Designing an antibody Fv against parvalbumin

How does an antibody grip a surface that is already comfortable in water? This site on parvalbumin, a small calcium-binding protein of jawed vertebrates, mixes carboxylates and amides with scattered nonpolar side chains across helices and loops. Covering a polar group strips away its water, a cost that the binder has to repay.

Parvalbumin sequence: MAITDILAASDIDSAISQFSAPDSLNLKKFFEASGLSRKSADEVAKVFEIMDQDNNGFIEKEEIKKFLQFFSSRARTLTEAEIQIFIAAGDKDSDGKIGITEFQRMVSA

Starting Fv: VH: QVQLVQSGAEVKKPGASVKVSCKASGYDFPYYALHWVRQAPGQGLEWMGWIKASSGKTNYAQKVQGRVTMTADTSTSTAYMDLRSLRSDDTAVYYCARLTPAGSGYVWGQGTTVTVSS VL: DIVMTQTPLSLSVTPGQPASISCKSSQSLDPEKNRLYLYWYLQKPGQPPQLLIYEFSKRASGVPDRFSGSGSGTDFTLKISRVEAEDVGIYYCMQSLQGTPTFGQGTKVEIK

In silico complex, binder last:
Amino acid sequence: MAITDILAASDIDSAISQFSAPDSLNLKKFFEASGLSRKSADEVAKVFEIMDQDNNGFIEKEEIKKFLQFFSSRARTLTEAEIQIFIAAGDKDSDGKIGITEFQRMVSA
Amino acid sequence: QVQLVQSGAEVKKPGASVKVSCKASGYDFPYYALHWVRQAPGQGLEWMGWIKASSGKTNYAQKVQGRVTMTADTSTSTAYMDLRSLRSDDTAVYYCARLTPAGSGYVWGQGTTVTVSS
Amino acid sequence: DIVMTQTPLSLSVTPGQPASISCKSSQSLDPEKNRLYLYWYLQKPGQPPQLLIYEFSKRASGVPDRFSGSGSGTDFTLKISRVEAEDVGIYYCMQSLQGTPTFGQGTKVEIK
Repeated sequence: MAITDILAASDIDSAISQFSAPDSLNLKKFFEASGLSRKSADEVAKVFEIMDQDNNGFIEKEEIKKFLQFFSSRARTLTEAEIQIFIAAGDKDSDGKIGITEFQRMVSA
Repeated sequence: QVQLVQSGAEVKKPGASVKVSCKASGYDFPYYALHWVRQAPGQGLEWMGWIKASSGKTNYAQKVQGRVTMTADTSTSTAYMDLRSLRSDDTAVYYCARLTPAGSGYVWGQGTTVTVSS
Repeated sequence: DIVMTQTPLSLSVTPGQPASISCKSSQSLDPEKNRLYLYWYLQKPGQPPQLLIYEFSKRASGVPDRFSGSGSGTDFTLKISRVEAEDVGIYYCMQSLQGTPTFGQGTKVEIK
């Protein structure tokens, strides 16, 4: 049930390496490099489930900060600027949270 | 295969405590919330709380707040629900469950009957 | 807490006939991202509950296509297009929005 049951370890390593520098994250390119953009809606939903550590049905700032670490435990955290870009890309409504449908849209965009 | 196997039935007197175990297999136990849900005889399902072992976070239903403690042992992939100060209306079947909010992965344990009688 | 109210609480159905179960939430589950946390379970006699519908309208793996879910706002419906003997049991709706799951009271479905 680890994320490597969904995504190839080599694709994950490549994606993490490409965006190792602070403020370097490009979400579309990360989803493409990791292989997540090629996965079914149900597989993407499983990744969302892994990230929703508070089990509240949304990913929020604390989970977003750790985004890369869900794919590789030694990866960096996101910068505040990257967190705000992530939230904005999620097509959030006025609550500042990213639900499963918004996350699925981000992956396929 | 994903599986939740619970400890056996318990009979308790009012005022005692009970600790039910739930052993998970077939998935990365610490990363997914494990819920506890109970069902009194002839009644509906009542959510009691969840634990996410990876963070140590818990959330308890208001009705049992102050009487319940949920814990997890990641080395054995086992969750525990400890209910204290038992009353006769705590008589129920207690389930552990993955109540998946998204995607496909759910499972319920077989249930543990707890009977509280004098 | 979001209260889930099911109607009817009991339903007796002739085999092959349709059945419909209503679930009403005390708060709106709009927009669609919130409705994705609405579920339907079936508890057959002597068994733990099993998932029928997730994301308000999607059938779980192995669930026959005679089961369908729909709804918006506060009103959600589970339909069984043709009830079979194996469909006997208690049906529950559940919401898990904001990490605090609540269940409807249950609807007992019997074959007459």

Numbering runs sequentially along each chain. Antibody residues are marked VH or VL, and unmarked residues belong to parvalbumin. The structures are predictions, and every binding outcome is computed from their interfaces rather than measured. Each mutant is made from, and compared with, the parent, meaning the best design so far.

1. Q: VH Asp28 lies against Met1 and Ala2, hydrogen-bonding to the latter's backbone, while VH Trp50 rests on Asp54 and Asn55. What do VH Asp28→Gln and VH Trp50→Ser do together? A: Predicted affinity is lower, and the parent stays. The mutant cannot be placed reliably on the target. Losing the broad indole surface is a plausible cause, but the two changes are not tested separately.

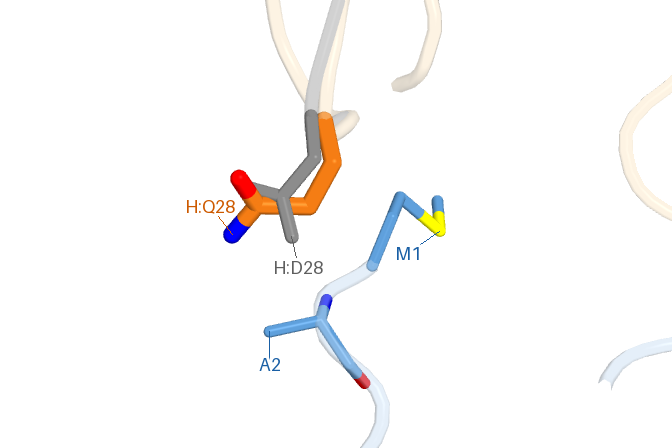
VH Asp28→Gln, overlaid on the parent's pose near Met1 and Ala2, with the old side chain gray, the new one orange and target residues blue. In every panel, a dashed line is a polar contact in that particular model; only those that persist from model to model count as bonds in the text.

2. Q: Neither VH Gly105 nor VL Leu38 has a steady partner on the target. What follows from VH Gly105→Asp with VL Leu38→Phe? A: This mutant is predicted to bind more tightly and becomes the parent. VH Asp105 forms a salt bridge with Lys46, VH Tyr31 gains contact with Ala2, and VL Phe38 makes no lasting contact. The new charge pair is the likeliest explanation, though an indirect contribution from the phenylalanine remains possible.

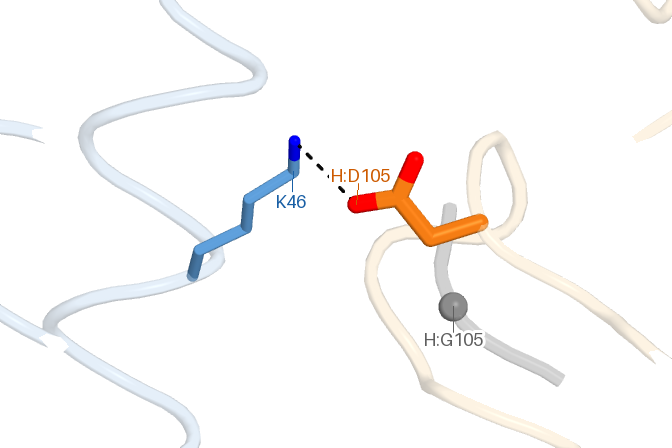
VH Gly105→Asp beside Lys46.

3. Q: VH Tyr31 touches Met1, Ala2 and Ile50. How does VH Tyr31→His fare? A: Predicted binding is essentially unchanged, so the parent is kept. The smaller ring retains only Ile50, which suggests that this position's reach to the target's N-terminus adds little.

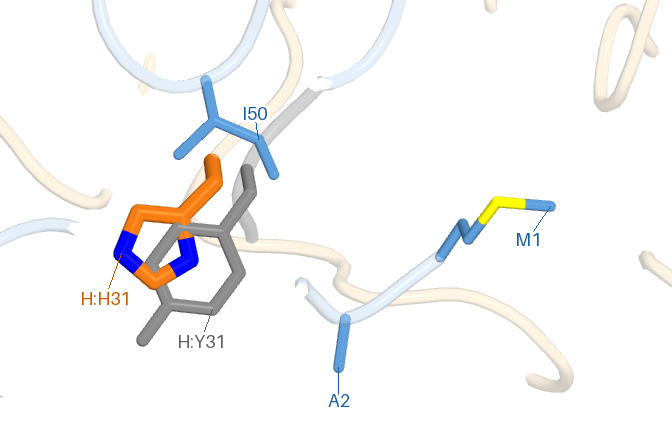
VH Tyr31→His with Met1, Ala2 and Ile50.

4. Q: VH Ser55 just grazes Gln53. What is the effect of VH Ser55→Gln? A: Predicted affinity is about the same, and the change is dropped. Glutamine lies against Gln53, VH Ser104 meets Asp42, and VL Gly99 forms a backbone hydrogen bond with Asn55, while VH Tyr31 loses Met1. The cost of immobilizing a flexible polar side chain may offset the added contact.

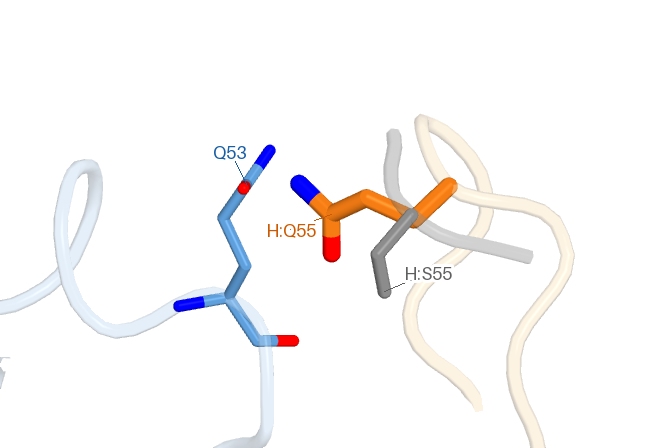
VH Ser55→Gln next to Gln53.

5. Q: VL Asn34 brushes Phe58, and VL Gln98 skims Asn55 and Asn56. What happens with VL Asn34→Ile and VL Gln98→Ile? A: Predicted binding is greatly reduced, and the parent stands. No dependable binding arrangement emerges. Such light contacts do not explain so large a loss; perhaps branched hydrocarbons distort the antibody loops or suit the target's asparagines poorly.

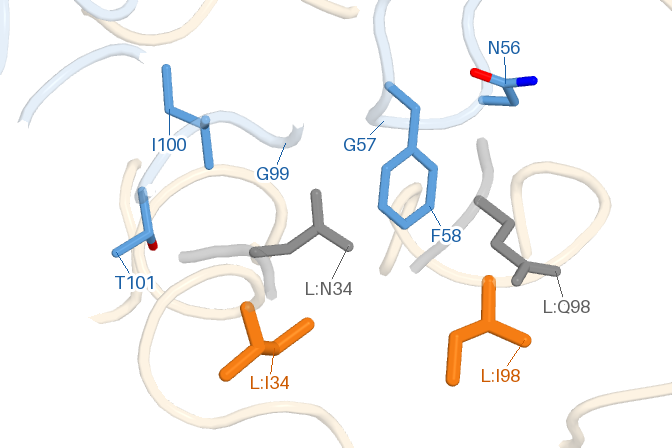
VL Gln98→Ile and VL Asn34→Ile near Asn56, Gly57, Phe58 and Ile100.

6. Q: VH Thr100 hydrogen-bonds to Glu49, VH Ser104 lightly touches Asp42 and Lys46, VL Asn34 grazes Phe58, and VL Arg35 has no steady contact. What comes of VH Thr100→Ile, VH Ser104→Arg, VL Asn34→Met and VL Arg35→Leu? A: The set is predicted to impair binding severely and is discarded. The mutant's contacts are too uncertain to read. Isoleucine lacks threonine's hydroxyl, and the new arginine may repel Lys46, but no single change can be blamed.

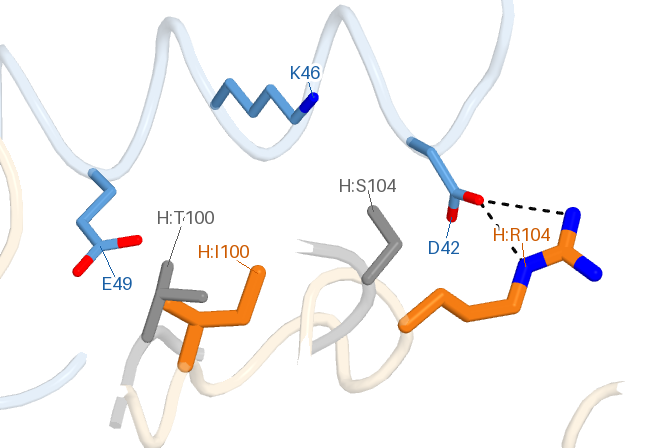
VH Ser104→Arg and VH Thr100→Ile with Asp42, Lys46 and Glu49.

7. Q: VH Ala102 brushes Asp42 and Ala45. VL Lys33 forms salt bridges with Asp91, Asp93, Asp95 and Glu102, touches Phe58 and hydrogen-bonds to the Lys97 backbone. How do VH Ala102→Leu and VL Lys33→Met compare with the parent? A: Predicted affinity is far lower, and neither change is kept. The complex has no well-defined arrangement. Methionine resembles lysine in shape but offers the acidic cluster no charge, which probably matters, although the leucine could also crowd the target's helix.

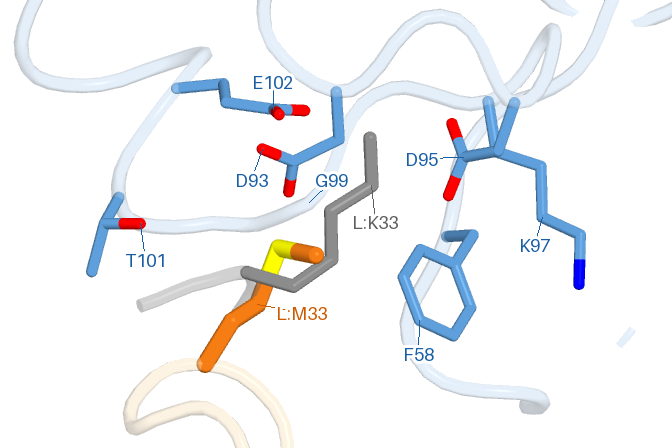
VL Lys33→Met among Phe58, Asp93, Asp95, Lys97 and Glu102.

8. Q: VH Ser55 still makes only glancing contact with Gln53. What does VH Ser55→Ala do? A: Predicted binding is improved, making this the new parent. Alanine settles against Gln53 and the VH Gly103 backbone hydrogen-bonds to Asp42, while VH Tyr31 loses Met1. Glutamine also reaches Gln53 without benefit, so the advantage may lie in making that contact with a compact group that has no polar atoms to dehydrate.

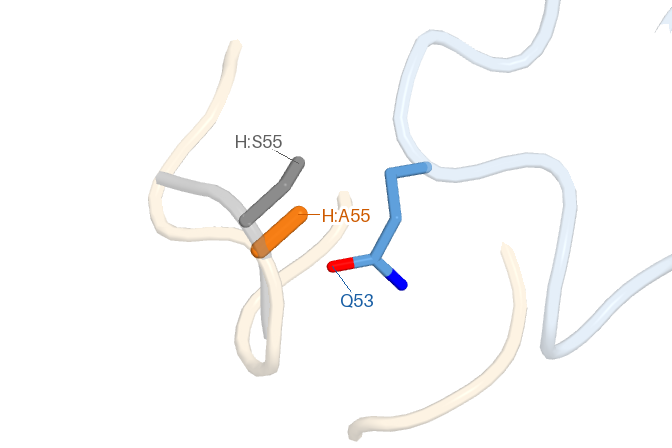
VH Ser55→Ala next to Gln53.

9. Q: Salt bridges join VH Arg98 to Glu49, VH Asp105 to Lys46, and VL Lys33 to Asp93, Asp95 and Glu102. VL Gly99 shares a backbone hydrogen bond with Asn55. What results from VH Arg98→Glu, VH Asp105→Glu, VL Lys33→Tyr and VL Gly99→Asn? A: The mutant is predicted to bind much more weakly, so the parent remains. Its placement is unreliable. Putting a negative charge opposite Glu49 while removing the lysine probably spoils the charge match, though the individual effects are unresolved.

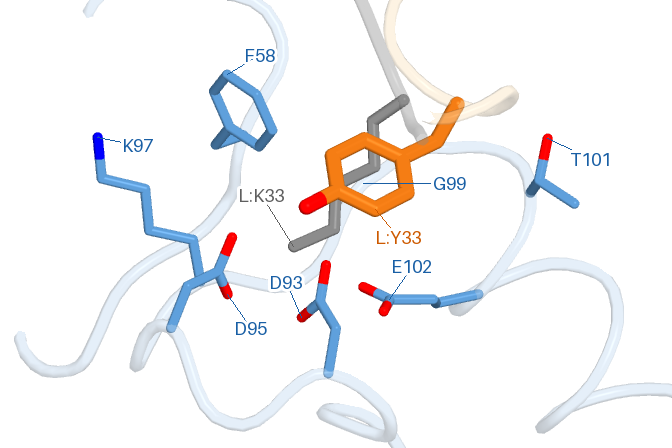
VL Lys33→Tyr, overlaid on the parent's pose, with Phe58, Asp93, Asp95 and Glu102.

10. Q: VL Tyr37 touches Gly57 and hydrogen-bonds to its backbone, whereas VL Leu97, VL Thr100 and VL Pro101 lack steady contacts. What is the outcome of VL Tyr37→Ser, VL Leu97→Thr, VL Thr100→Leu and VL Pro101→Ala? A: Predicted affinity is higher, and all four changes pass into the parent. None of the new residues steadily touches the target. Instead, VH Ala102 meets Ala45 and Glu49, hydrogen-bonding to the latter through its own backbone. VH Thr100 and VH Pro101 loosen their hold on Glu49, and VH Tyr32 loses Lys46. The VL changes may therefore act by repositioning the third VH binding loop.

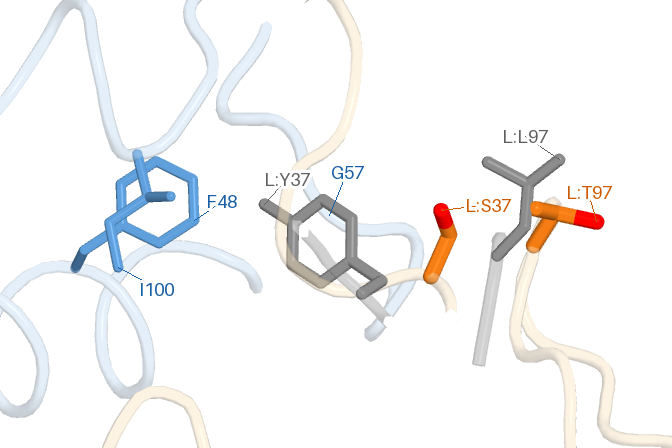
VL Tyr37→Ser and VL Leu97→Thr with Phe48, Gly57 and Ile100.

11. Q: VH Tyr32 rests against Glu49 and Ile50, and VH Ser54 skims Gln53. What do VH Tyr32→Asn and VH Ser54→Leu bring? A: They are predicted to impair binding and are left behind. The asparagine only grazes Met1, Glu49 and Ile50, the leucine finds no steady partner, and VH Ala33 loses Asn55. Removing the aromatic ring from the helix surface is a likely contributor.

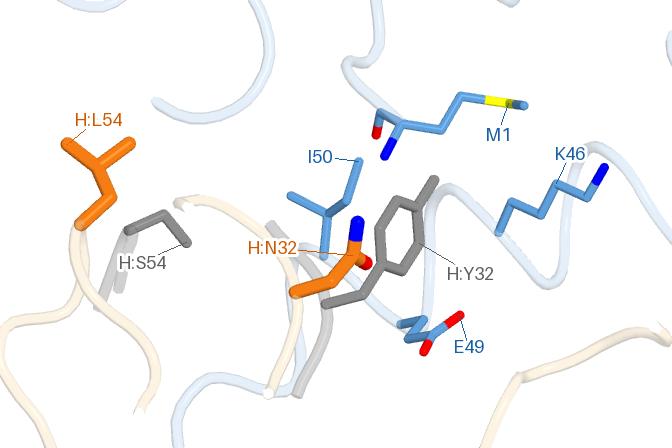
VH Tyr32→Asn and VH Ser54→Leu with Met1, Lys46, Glu49 and Ile50.

12. Q: In the current parent, VL Arg35 lies along Ile100 and hydrogen-bonds to Thr101 and Gln104. What about VL Arg35→Thr? A: Predicted binding is reduced, and arginine stays. Threonine scarcely reaches Ile100 and Thr101, although VH Asp28 gains a hydrogen bond to the Ala2 backbone. The position seems to need length, with a hydrocarbon stem for Ile100 and a polar tip beyond it.

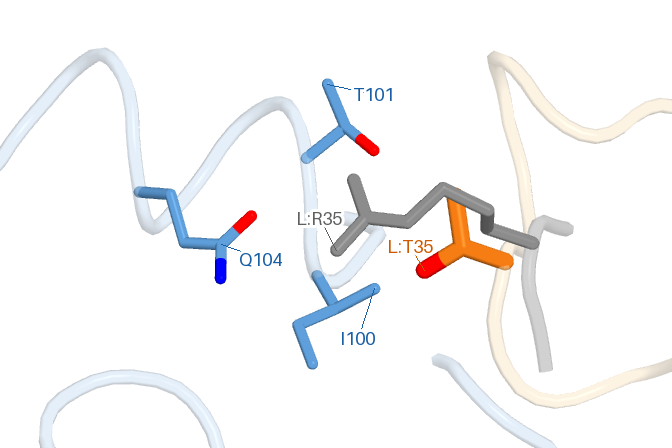
VL Arg35→Thr beside Ile100, Thr101 and Gln104.

13. Q: VL Leu36 contacts Phe48 and Ile100, VH Ser104 brushes Asp42, and VH Leu34 and VL Ser37 have no steady target partners. How does a mutant with VH Leu34→Met, VH Ser104→Thr, VL Leu36→Trp and VL Ser37→Ala fare? A: It is predicted to bind more weakly, leaving the parent in place. Tryptophan keeps leucine's partners and adds Ala45 and Glu49, threonine grazes Asp42 and Lys46, and the other two remain unengaged. VH Ala33 loses Asn55, so the extra bulk may disturb the fit elsewhere, though the cause is not isolated.

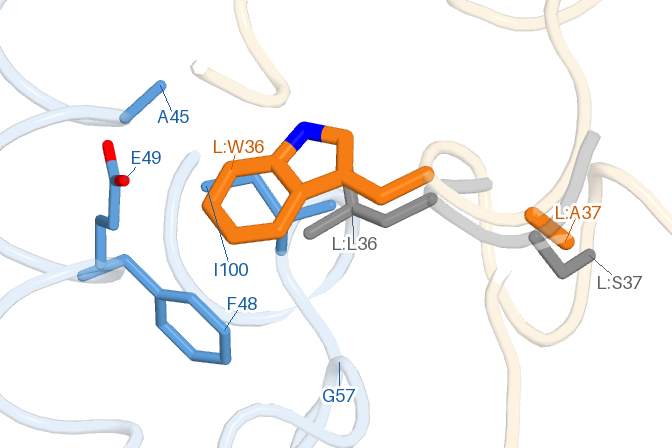
VL Leu36→Trp and VL Ser37→Ala near Ala45, Phe48, Glu49 and Ile100.

14. Q: VH Lys57 forms a salt bridge with Asp54. What follows from VH Lys57→Tyr? A: Predicted affinity is much lower, and lysine is retained. Tyrosine leans on Gln53 instead, and the antibody shifts on the target. As the only change here, it suggests that the charge pair helps anchor the Fv on this acidic loop.

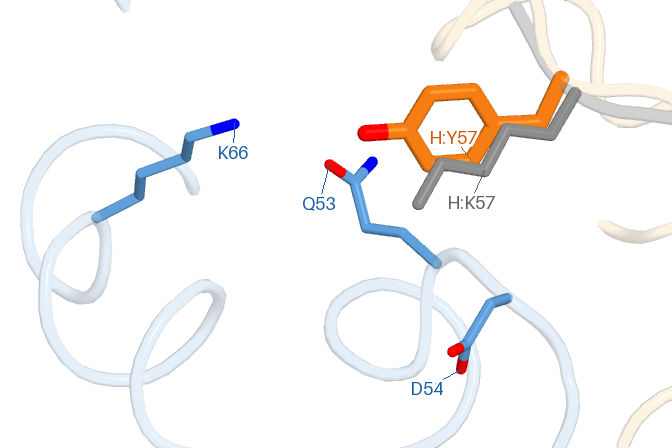
VH Lys57→Tyr with Gln53, Asp54 and Lys66.

15. Q: VH Tyr32 covers Glu49 and Ile50, while VH Pro101 lightly touches Glu49. What is the effect of VH Tyr32→Phe with VH Pro101→Leu? A: Predicted binding is about level, and the parent carries on. Phenylalanine preserves the ring's contacts and adds Ala2, while leucine merely grazes Glu49. Set beside the asparagine in mutant 11, this suggests that the ring matters more than its hydroxyl.

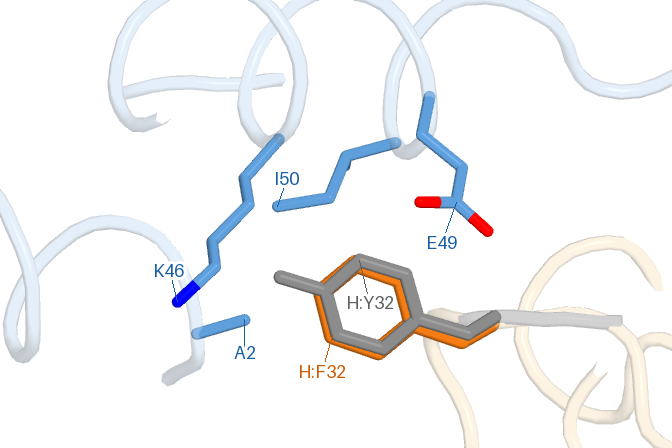
VH Tyr32→Phe with Ala2, Lys46, Glu49 and Ile50.

16. Q: VH Ala33 meets Asn55, VH Trp50 covers Asp54 and Asn55, and VH Pro101 skims Glu49. VL Asn34 touches Phe58 and hydrogen-bonds to the Asn56 backbone. What happens with VH Ala33→Asn, VH Trp50→Ser, VH Pro101→His and VL Asn34→Gln? A: Predicted binding is sharply reduced, and none of the changes survives. The mutant has no trustworthy placement. Three changes border the same target loop and plausibly disrupt the fit around it, but their shares cannot be separated.

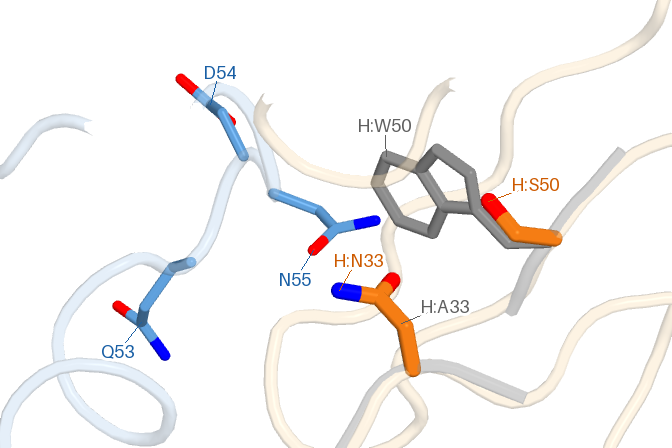
VH Ala33→Asn and VH Trp50→Ser, overlaid on the parent's pose, with Gln53, Asp54 and Asn55.

17. Q: VH Thr100 now only brushes Glu49 and Asn55. What does VH Thr100→Gly do? A: The change is predicted to impair binding, so threonine stays. Glycine still grazes Glu49, and VH Asp28 gains a hydrogen bond to the Ala2 backbone. These contacts hardly explain the loss; glycine may make the loop too flexible.

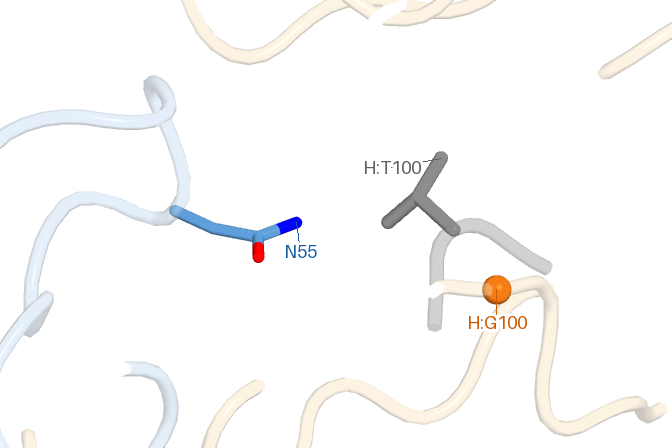
VH Thr100→Gly near Asn55.

The best design overall is mutant 10, with far higher predicted affinity than the starting Fv. It carries Ser55→Ala and Gly105→Asp in VH, and Tyr37→Ser, Leu38→Phe, Leu97→Thr, Thr100→Leu and Pro101→Ala in VL.

Final Fv: VH: QVQLVQSGAEVKKPGASVKVSCKASGYDFPYYALHWVRQAPGQGLEWMGWIKASAGKTNYAQKVQGRVTMTADTSTSTAYMDLRSLRSDDTAVYYCARLTPAGSDYVWGQGTTVTVSS VL: DIVMTQTPLSLSVTPGQPASISCKSSQSLDPEKNRLSFYWYLQKPGQPPQLLIYEFSKRASGVPDRFSGSGSGTDFTLKISRVEAEDVGIYYCMQSTQGLATFGQGTKVEIK

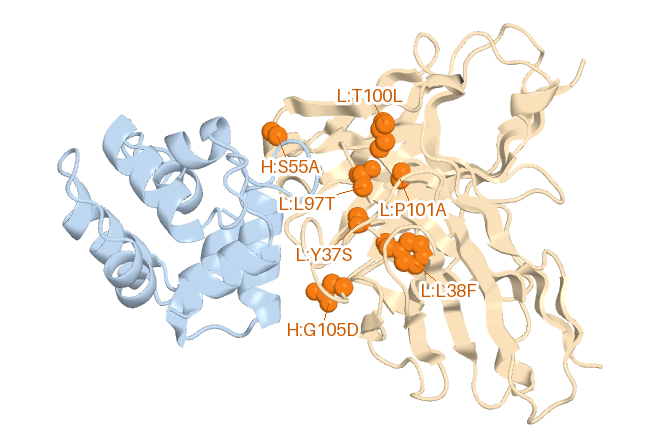
The final complex, with parvalbumin pale blue, the Fv pale orange and side chains that differ from the start as orange spheres.

Against this target, the predictions favor locally matched charges: VH Lys57 opposite Asp54, VH Arg98 opposite Glu49 and VH Asp105 opposite Lys46, with the first best supported. They also favor the long, hydrogen-bonding VL Arg35 beside Ile100, Thr101 and Gln104, and compact VH Ala55 against Gln53. Combined changes point less firmly to an aromatic ring at VH 32, VH Trp50 over Asp54 and Asn55, VH Ala102 against Ala45 and Glu49, VL Asn34 by Asn56 and Phe58, and VL Leu36 against Phe48 and Ile100.

The predictions argue against removing or reversing paired charges, trading the rings at VH 32 and VH 50 for small polar groups, and placing glycine at VH 100. Replacing VL Lys33 also looks risky, although it is never changed alone and is not among the final contacts. Extra contact from a larger side chain is no assurance of tighter predicted binding: this site appears to reward side chains whose charge, reach and size fit their immediate partners.